# Side-chain swaps at a nanobody interface with RecX

## The starting interface

The starting design is a 113-residue nanobody modelled against a largely helical patch of the regulatory protein RecX from a Lentisphaerota bacterium.

Target sequence: MQENTPDYPQKKDRKKRKDVSAWEQTLRWLDVKWYSENKLREKLTRLAYPVDEIEEVLQKCREYNLVNDTALANEFVQSQSARGRGSRRIAMELYRHGLTGDVAKNALLQLENNEEESARNALQSKLSSWKNEPDWRKRREKAFRFLANRGFPPDAVYTVLDEEPSLNYSVDYD

Starting nanobody: QVQLQESGGGLVQAGGSLRLSCAASGNIDLNTEAGWYRQAPGKEREFVAAILSRGRTTYADSVKGRFTISRDNAKNTVYLQMNSLKPEDTAVYYCASGLTEYWGQGTQVTVSS

Predicted structure:
């Protein structure tokens, strides 16, 4: 008969995640959603997996096409743009998701020739929400804050604001 | 003795289709993570496709859009549907379970032009 006697300084030995390899943990996460390589490294590091084990896992992820930062960044930009967000906001969100450098820059090129139109569409969908403000300067200020919060670059914002008669001087309202 | 068994290989003309099967026996469970790999003569084994526990799939770029991995959990069996086959798909195809701990004997796929 064998006796199982636990070590007395055992508080560090009670970490629940010790029974799961970095590879198994990564596969569990990737079953749920897509992650950037940097985000996976960050998540595994927070669970205190050894650096060499983490890098082996990331190499397998690349080999098995379980990560694809270029595709992830491109799909993220497309999705966020479809929700009416501008390039400045999308760039910040890419960074938060571990999508940086040339990967992020190249993905954002998708927006290069379409930001004024996107800003225009966002403004048109929101204009009626300010119909009860009779002062055109206050309406323009609200519209500016709205488009800036959506992350559109200043040049696109001013172009779109200047085009809208209800947001400019000399517009007659009955 | 053999706990993973591939089948369904053979000779096919370019543009044709084949469906590979991998059946597991014993304690090997294909309902978690499973994959297909291939090895052409004189080349290193390469990844083809994988299916994860909740059904997410991933493919090598060279086969994406042409091959489909699937699983029948009740039969403990994994499949590889191979469409629009090309001569460069010629290889021995291997099924693998888990963290690539178990491998089958392989099944030959030959694509003629």
């Amino acid at each position: 008969m064998q006796e199982n006697t636990p070590d007395y300084p055992q508080k560090k030995d009670r970490k629940k995640r010790k029974d799961v390899s970095a590879w198994e943990q990564t596969l569990r996460w990737l079953d749920v959603k897509w992650y950037s390589e940097n985000k996976l490294r960050e998540k595994l590091t927070r669970l205190a997996y050894p650096v060499d084990e983490i890098e082996e896992v990331l190499q397998k992820c690349r080999e098995y096409n379980l990560v694809n930062d270029t595709a992830l960044a491109n799909e993220f930009v497309q999705s966020q743009s479809a929700r009416g967000r501008g390039s400045r906001r999308i760039a910040m969100e890419l960074y938060r998701h571990g999508l940086t450098g040339d990967v992020a820059k190249n993905a954002l090129l998708q927006l290069e020739n379409n930001e004024e139109e996107s800003a225009r569409n966002a403004l048109q969908s929101k204009l009626s929400s300010w119909k009860n403000e009779p002062d055109w300067r206050k309406r323009r200020e609200k519209a500016f804050r709205f488009l800036a919060n959506r992350g559109f670059p200043p040049d696109a914002v001013y172009t779109v604001l200047d085009e809208e008669p209800s947001l400019n001087y000399s517009v007659d309202y009955d | 003795q053999v706990q993973l068994q591939e089948s369904g290989g053979g000779l096919v003309q370019a543009g044709g289709s084949l469906r590979l099967s991998c059946a597991a026996s014993g304690n090997i469970d294909l309902n978690t993570e499973a994959g297909w790999y291939r090895q052409a003569p004189g080349k290193e084994r390469e990844f083809v496709a994988a299916i994860l526990s909740r059904g997410r799939t991933t493919y090598a770029d060279s086969v994406k859009g042409r091959f489909t991995i699937s699983r029948d959990n009740a039969k403990n069996t994994v499949y590889l549907q191979m469409n629009s086959l090309k001569p460069e798909d010629t290889a021995v195809y291997y099924c693998a379970s888990g963290l690539t701990e178990y491998w089958g004997q392989g099944t030959q796929v030959t694509v003629s032009s």

Residues are numbered sequentially along each chain, without an antibody numbering scheme. All structures and effects on binding are computed predictions, not measurements.

The binder's CDR2 loop lies across target L30, D31 and W34 and forms hydrogen bonds with the target stretch from Y64 to L66. E33 of CDR1 and L99 of CDR3 meet target L27. From the framework, Y37 and F47 rest against target Y64, while D61 hydrogen-bonds to target N65. Each variant carries swaps in the binder and is compared with its parent, the best design up to that point.

## CDR1 and CDR2 along the target surface

The first variant is E33->I + L52->P. In the parent, E33 touches target L27, and L52 of CDR2 lies against target L30 and D31. The variant ranks lower and cannot be placed reliably on the target. Proline shortens the side chain and restricts the backbone, which this parent may accommodate poorly, but its effect cannot be separated from that of the isoleucine.

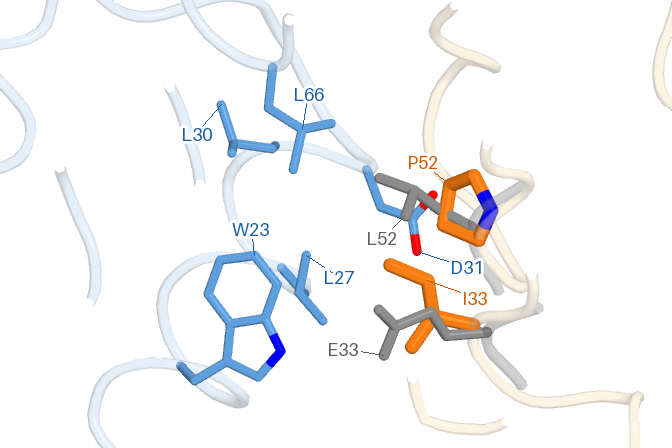
E33->I + L52->P on the parent's pose near target L27, L30 and D31, with old side chains gray, new ones orange and target residues blue. Only one of the repeated predictions is pictured each time, with dashes for its possible hydrogen bonds; the text follows the consensus of the predictions, so the two can differ.

T32->S + S53->K alters a CDR1 threonine with no persistent target contact and a CDR2 serine whose backbone hydrogen-bonds to target D31. The ranking is essentially unchanged, and the parent stays. Binder S32 remains uninvolved and K53 keeps the bond, probably because a main-chain interaction can survive a change of side chain.

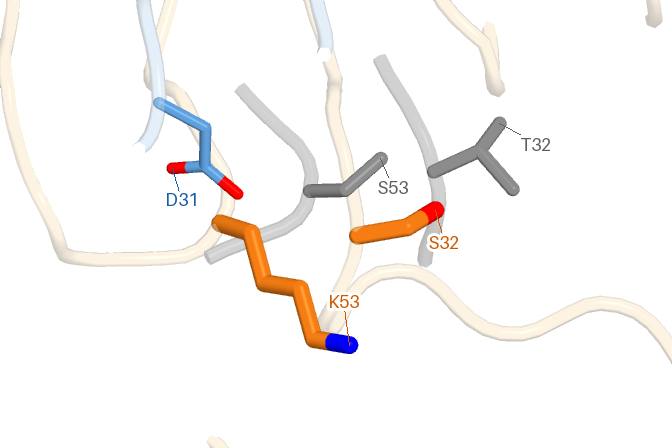
T32->S + S53->K beside target D31.

T57->S + T58->R changes neighbouring CDR2 residues. T57 has no lasting contact, whereas T58 hydrogen-bonds to the backbone of target Y64 and N65 and touches L66. This pair ranks lower, with no dependable pose. Giving up the short hydroxyl side chain at 58 may be costly when nothing else makes up for its bonds.

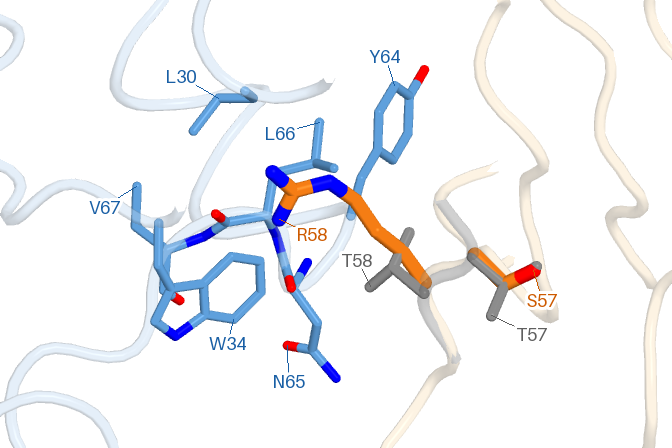
T57->S + T58->R on the parent's pose, near target W34, Y64, N65 and L66.

## CDR2, CDR3 and the target's nonpolar side chains

In L52->K + L99->K, lysines replace the CDR2 leucine on target L30 and D31 and the CDR3 leucine on target W23 and L27. The result ranks lower, and its placement is uncertain. Although lysine could in principle pair with target D31, both sites are mostly nonpolar and probably disfavor a partly buried charge.

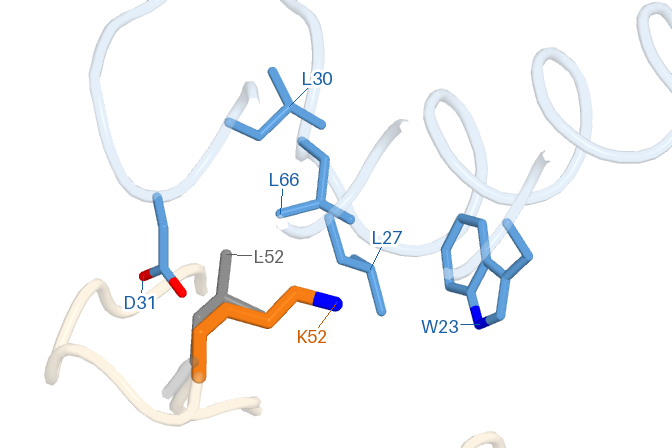
L52->K on the parent's pose, near target L27, L30 and D31.

S53->V + G55->P acts within CDR2, where S53 bonds to target D31 through its backbone and G55 only grazes the same residue. It ranks below the parent, without a clear binding position. A branched valine and a rigid proline both narrow the shapes open to a loop, so either could disturb the approach to target D31.

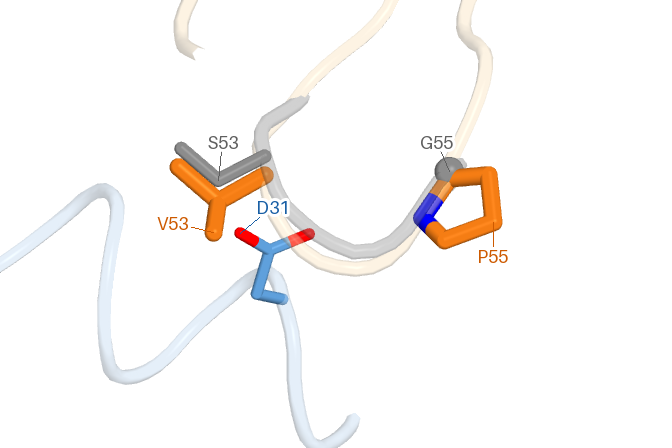
S53->V + G55->P on the parent's pose, beside target D31.

E33->D + L99->Q changes two residues that touch target L27, with L99 also reaching target W23. The variant ranks lower and yields no trustworthy contacts. Aspartate has less reach than glutamate, and glutamine is more polar than leucine, so the pair may cover this hydrophobic surface less well.

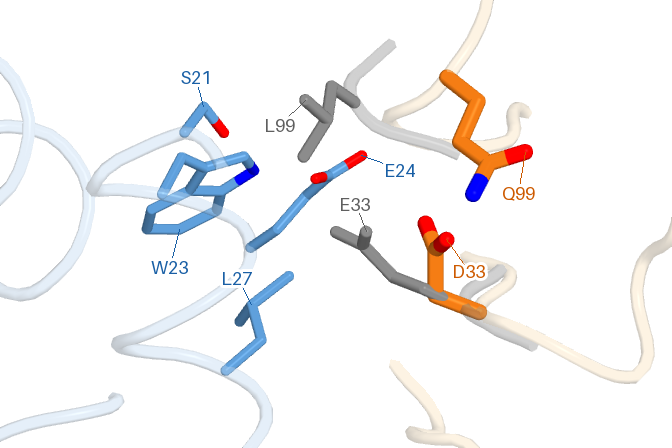
E33->D + L99->Q on the parent's pose, near target W23, E24 and L27.

R56->W + L99->I replaces the CDR2 arginine that hydrogen-bonds to the backbone of target L30 and L66 and leans on W34, along with the leucine on target W23 and L27. It ranks lower, and the pose is unresolved. Tryptophan cannot reproduce arginine's spread of hydrogen-bond donors, though isoleucine's different branching may also matter.

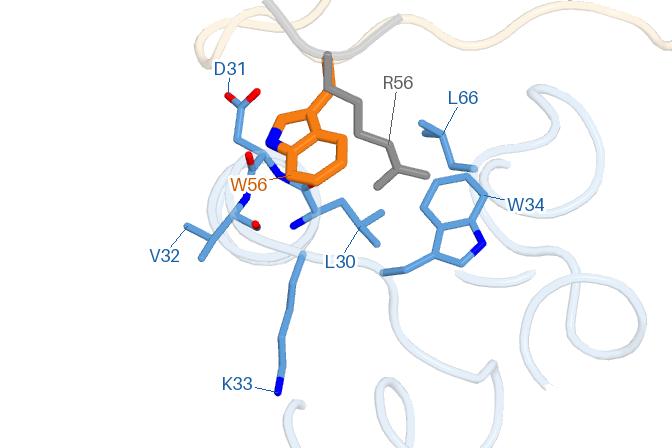
R56->W on the parent's pose, near target L30, W34 and L66.

R56->A + T100->I trims that same backbone-bonding arginine and changes a CDR3 threonine that just brushes target Y64. The combination ranks lower, with no reliable placement. Loss of the arginine's bonds is the likelier cause, since T100 contributes little contact, but neither swap is tested alone.

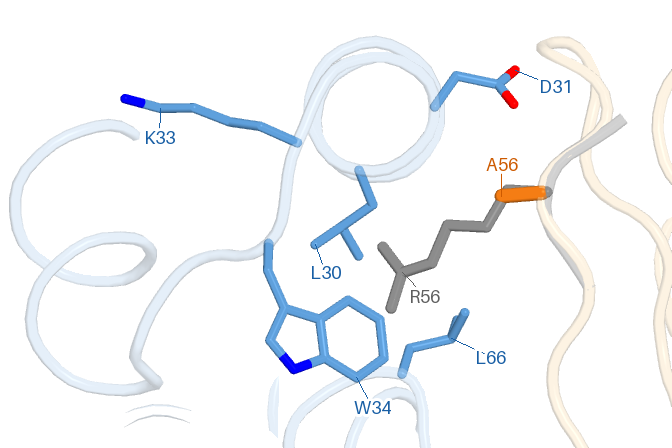
R56->A on the parent's pose, near target L30, W34 and L66.

T58->L + T100->A removes the hydroxyl that bonds to the backbone of target Y64 and N65, together with the threonine at the edge of target Y64. This variant also ranks lower and finds no convincing pose. Leucine might still cover target L66, but its side chain cannot hydrogen-bond, which may leave the nearby target backbone without a partner.

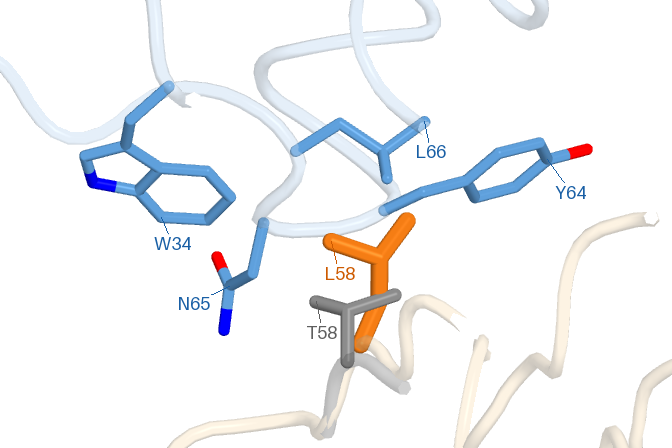
T58->L on the parent's pose, near target Y64, N65 and L66.

## CDR2 at target D31

L52->Y + R54->S enlarges the leucine on target L30 and D31 and shrinks R54, which lies against target D31 and bonds to it through the binder backbone. The design ranks lower, and its geometry is uncertain. The tyrosine ring may crowd the site, or serine may offer too little packing surface.

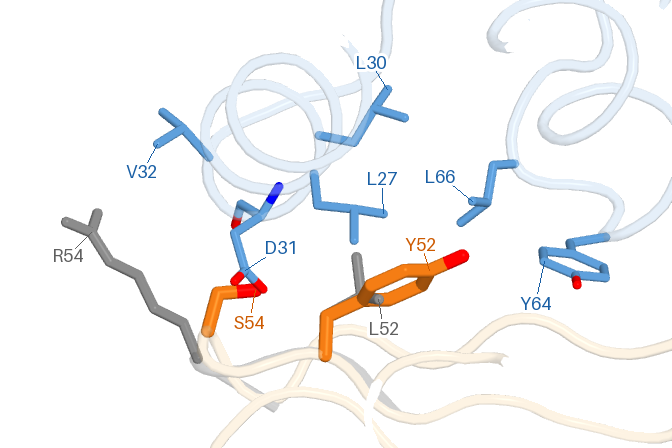
L52->Y + R54->S on the parent's pose, near target L30, D31 and V32.

R54->G + R56->M removes both CDR2 arginines, the first on target D31 and the second bridging the backbone of target L30 and L66. It ranks lower, with no well-defined complex. Methionine keeps much of arginine's length but lacks its donors, and glycine may loosen the loop. Either is a plausible cause.

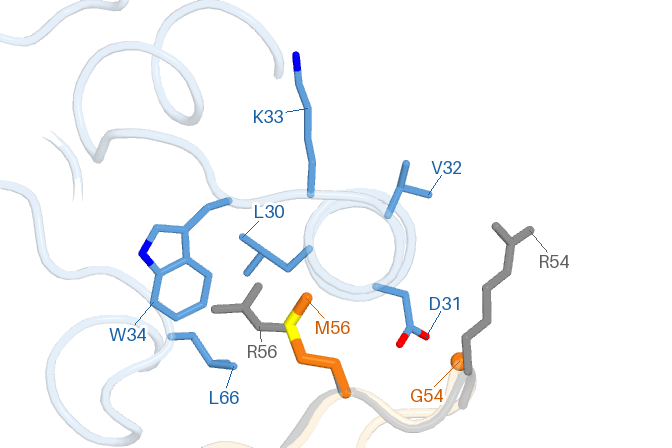
R54->G + R56->M on the parent's pose, near target L30, D31, W34 and L66.

## The surface around target W34, Y64 and L66

T58->R + G98->L replaces the threonine bonded to the backbone of target Y64 and N65 and adds a side chain at a CDR3 glycine with no stable contact. The variant ranks higher and becomes the parent.

R58 lies against target W34 and L66, while L98 touches target Y64 and bonds through its backbone to target W23. Binder S53 gains a side-chain hydrogen bond to target D31, binder F47 reaches target N65, and binder L99 reaches target E24. Binder Y59 and D61 lose their bonds to target N65. The new contacts appear to outweigh those lost. Because R58 ranks lower alongside T57->S, L98 may be the decisive addition, although the two swaps could work together.

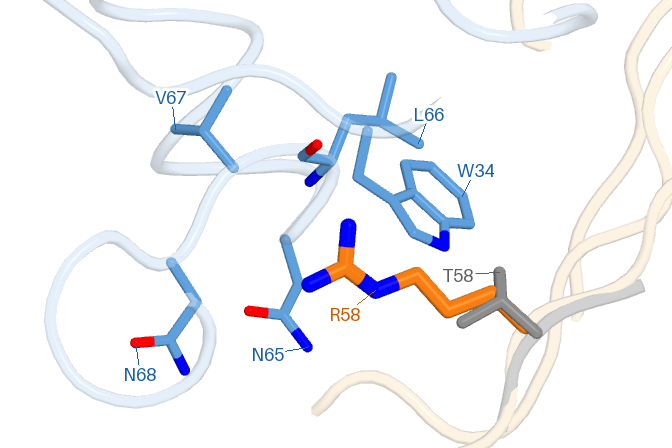
T58->R near target W34, N65 and L66, with the old binder laid onto the new pose.

On this parent, L52->I + S53->L changes the leucine touching target L30, D31 and W34 and the serine that now bonds to target D31 with both backbone and side chain. It ranks far lower. I52 keeps the same partners, and L53 keeps the backbone bond but sets a nonpolar group against the aspartate. A close approach between the negative charges of binder E33 and target D31 also disappears, without rescuing the design. The lost hydroxyl bond is the likeliest cause, and its absence from the starting design would explain why K53 is tolerated there.

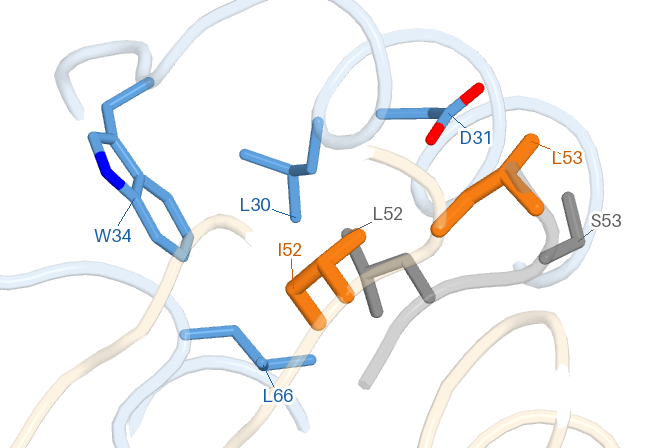
L52->I + S53->L with target L30, D31, W34 and L66.

R56->V + L99->N alters both CDR2 and CDR3. In this parent, R56 bonds to the backbone of target L30 and V32 and runs along D31 to W34, while binder L99 touches target E24 and L27. The variant ranks far lower and has no credible pose. Valine lacks arginine's reach and donors, and asparagine is a polar substitute for leucine, so both loops probably lose contact.

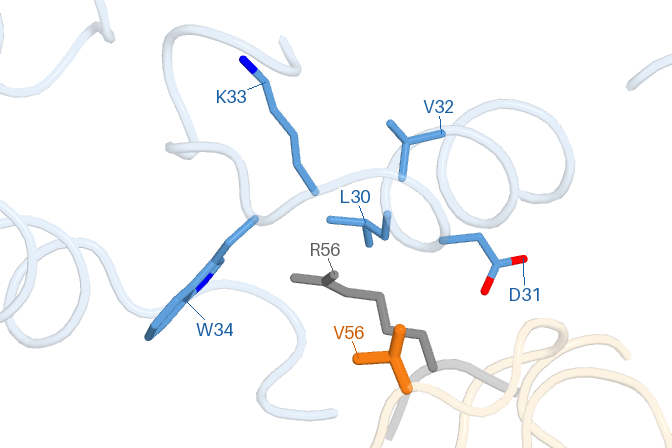
R56->V beside the target stretch from L30 to W34.

R58->D + L99->V shortens the arginine on target W34 and L66 and the leucine on target E24 and L27. This design ranks far below the parent, and its position is undetermined. A short carboxylate is probably a poor match for an aromatic and aliphatic surface, while valine may fall short of the target helix.

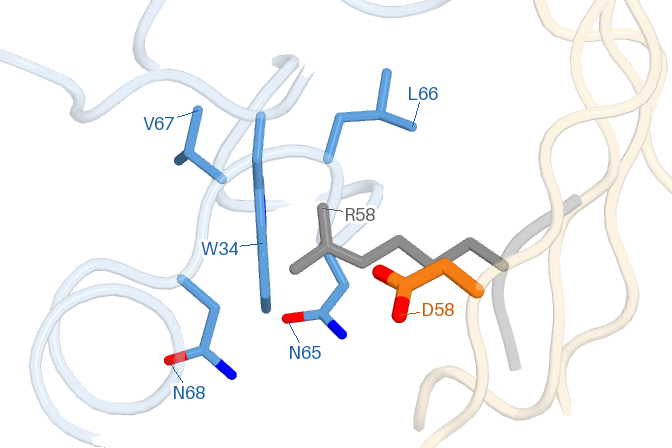
R58->D with target W34, N65 and L66.

## The target stretch from L27 to W34

L52->V + R56->Q shortens the leucine on target L30, D31 and W34 and the arginine bonded to the backbone of target L30 and V32. The pair ranks far lower, with no pose firm enough to interpret. Two smaller side chains may leave this stretch underpacked, and glutamine may be too short to preserve the bonds.

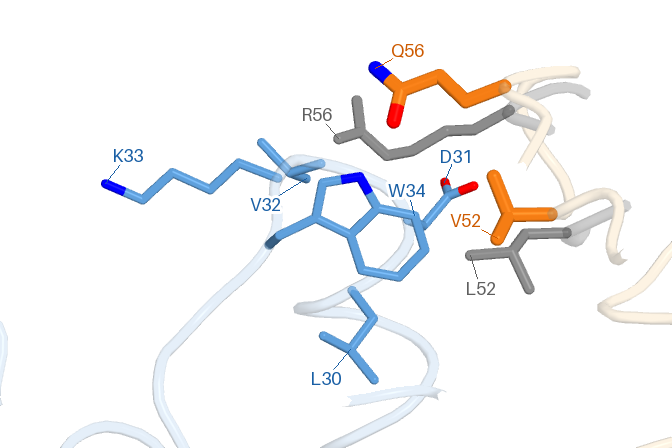
L52->V + R56->Q beside target L30, D31, V32 and W34.

R56->Q + R58->Y combines the same swap of the backbone-bonding arginine with tyrosine in place of the arginine on target W34 and L66. It ranks lower. Q56 touches only target D31, while Y58 bonds to the backbone of target L30 and rests against L30, W34 and L66. Binder E101 loses a hydrogen bond to target Y64. Tyrosine may partly take over the role of R56, which would fit a smaller drop than in the preceding variant, though this design also retains L52.

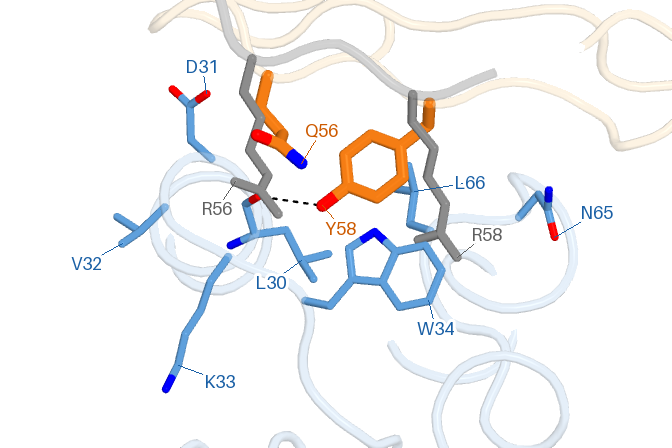
R56->Q + R58->Y with target L30, D31, W34 and L66.

E33->I + L52->P repeats the first pair of swaps, now alongside R58 and L98. Here E33 touches target L27 and sits near the like charge of target D31, while L52 meets target L30, D31 and W34. The variant ranks higher and is carried forward.

The binder shifts on the target. I33 contacts target L27, W34 and L66 and bonds through its backbone to D31, and P52 rests on target D31 and W34. Binder R54 and G55 form backbone-to-backbone bonds with target D31, although R54 and R56 stop packing against it. R56 also gives up its bond to target V32 and gains one from its own backbone to target W34. Relief of charge repulsion, wider nonpolar contact and a stiffer loop may all contribute. The opposite outcome in the starting design suggests that this arrangement depends on R58, L98 or both.

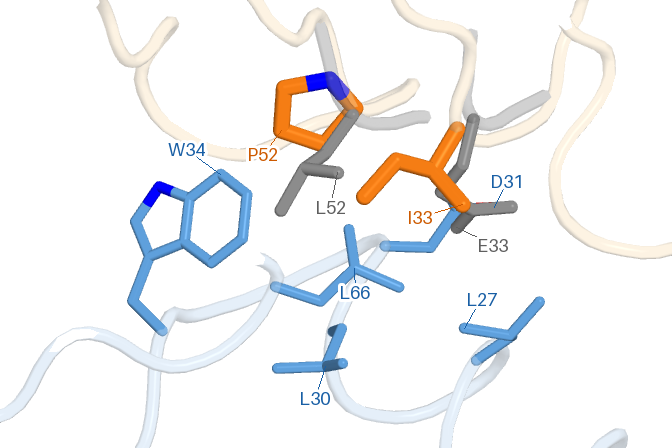
E33->I + L52->P near target L27, D31, W34 and L66, with the old binder laid onto the new pose.

## The interface as a whole

The best design carries E33->I + L52->P + T58->R + G98->L. It ranks far higher than the start, and its interface is predicted with moderate confidence.

Final nanobody: QVQLQESGGGLVQAGGSLRLSCAASGNIDLNTIAGWYRQAPGKEREFVAAIPSRGRTRYADSVKGRFTISRDNAKNTVYLQMNSLKPEDTAVYYCASLLTEYWGQGTQVTVSS

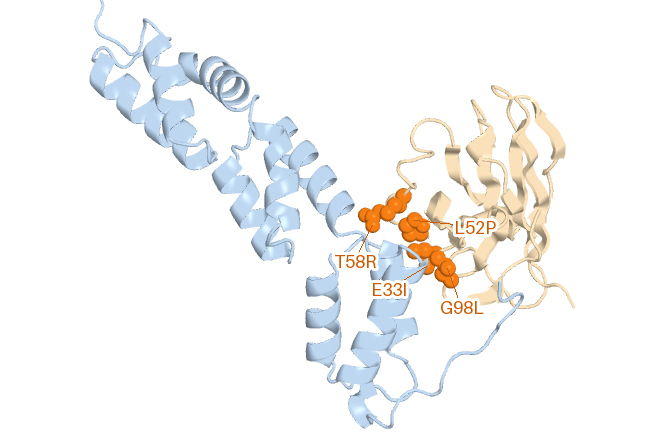
The whole final complex, with the target pale blue, the binder pale orange and side chains that differ from the start as orange spheres.

The predictions favor a binder that covers the target's hydrophobic side chains while surrounding target D31 with hydrogen bonds. Aliphatic residues suit binder position 33, against target L27, W34 and L66, and positions 98 and 99, where leucines span target Y64, L66, E24 and L27 and bond through their backbones to W23. Binder Y37, E101 and W103 also gather around target Y64, and E101 forms a salt bridge with target K60, although no swap tests these positions.

In CDR2, the favored arrangement has proline at 52 together with isoleucine at 33, a small hydroxyl at 53, and the backbone of 53 to 55 facing target D31. Arginines at 56 and 58 lie against target W34. Every variant that replaces binder R56 or L99 ranks lower, though always with a second swap present.

The predictions argue against an acidic residue at 33 or 58, a nonpolar one at 53, and polar or shortened side chains at 99. These preferences come from paired swaps and depend on the rest of the interface, since the same pair can rank lower on one parent and higher on another.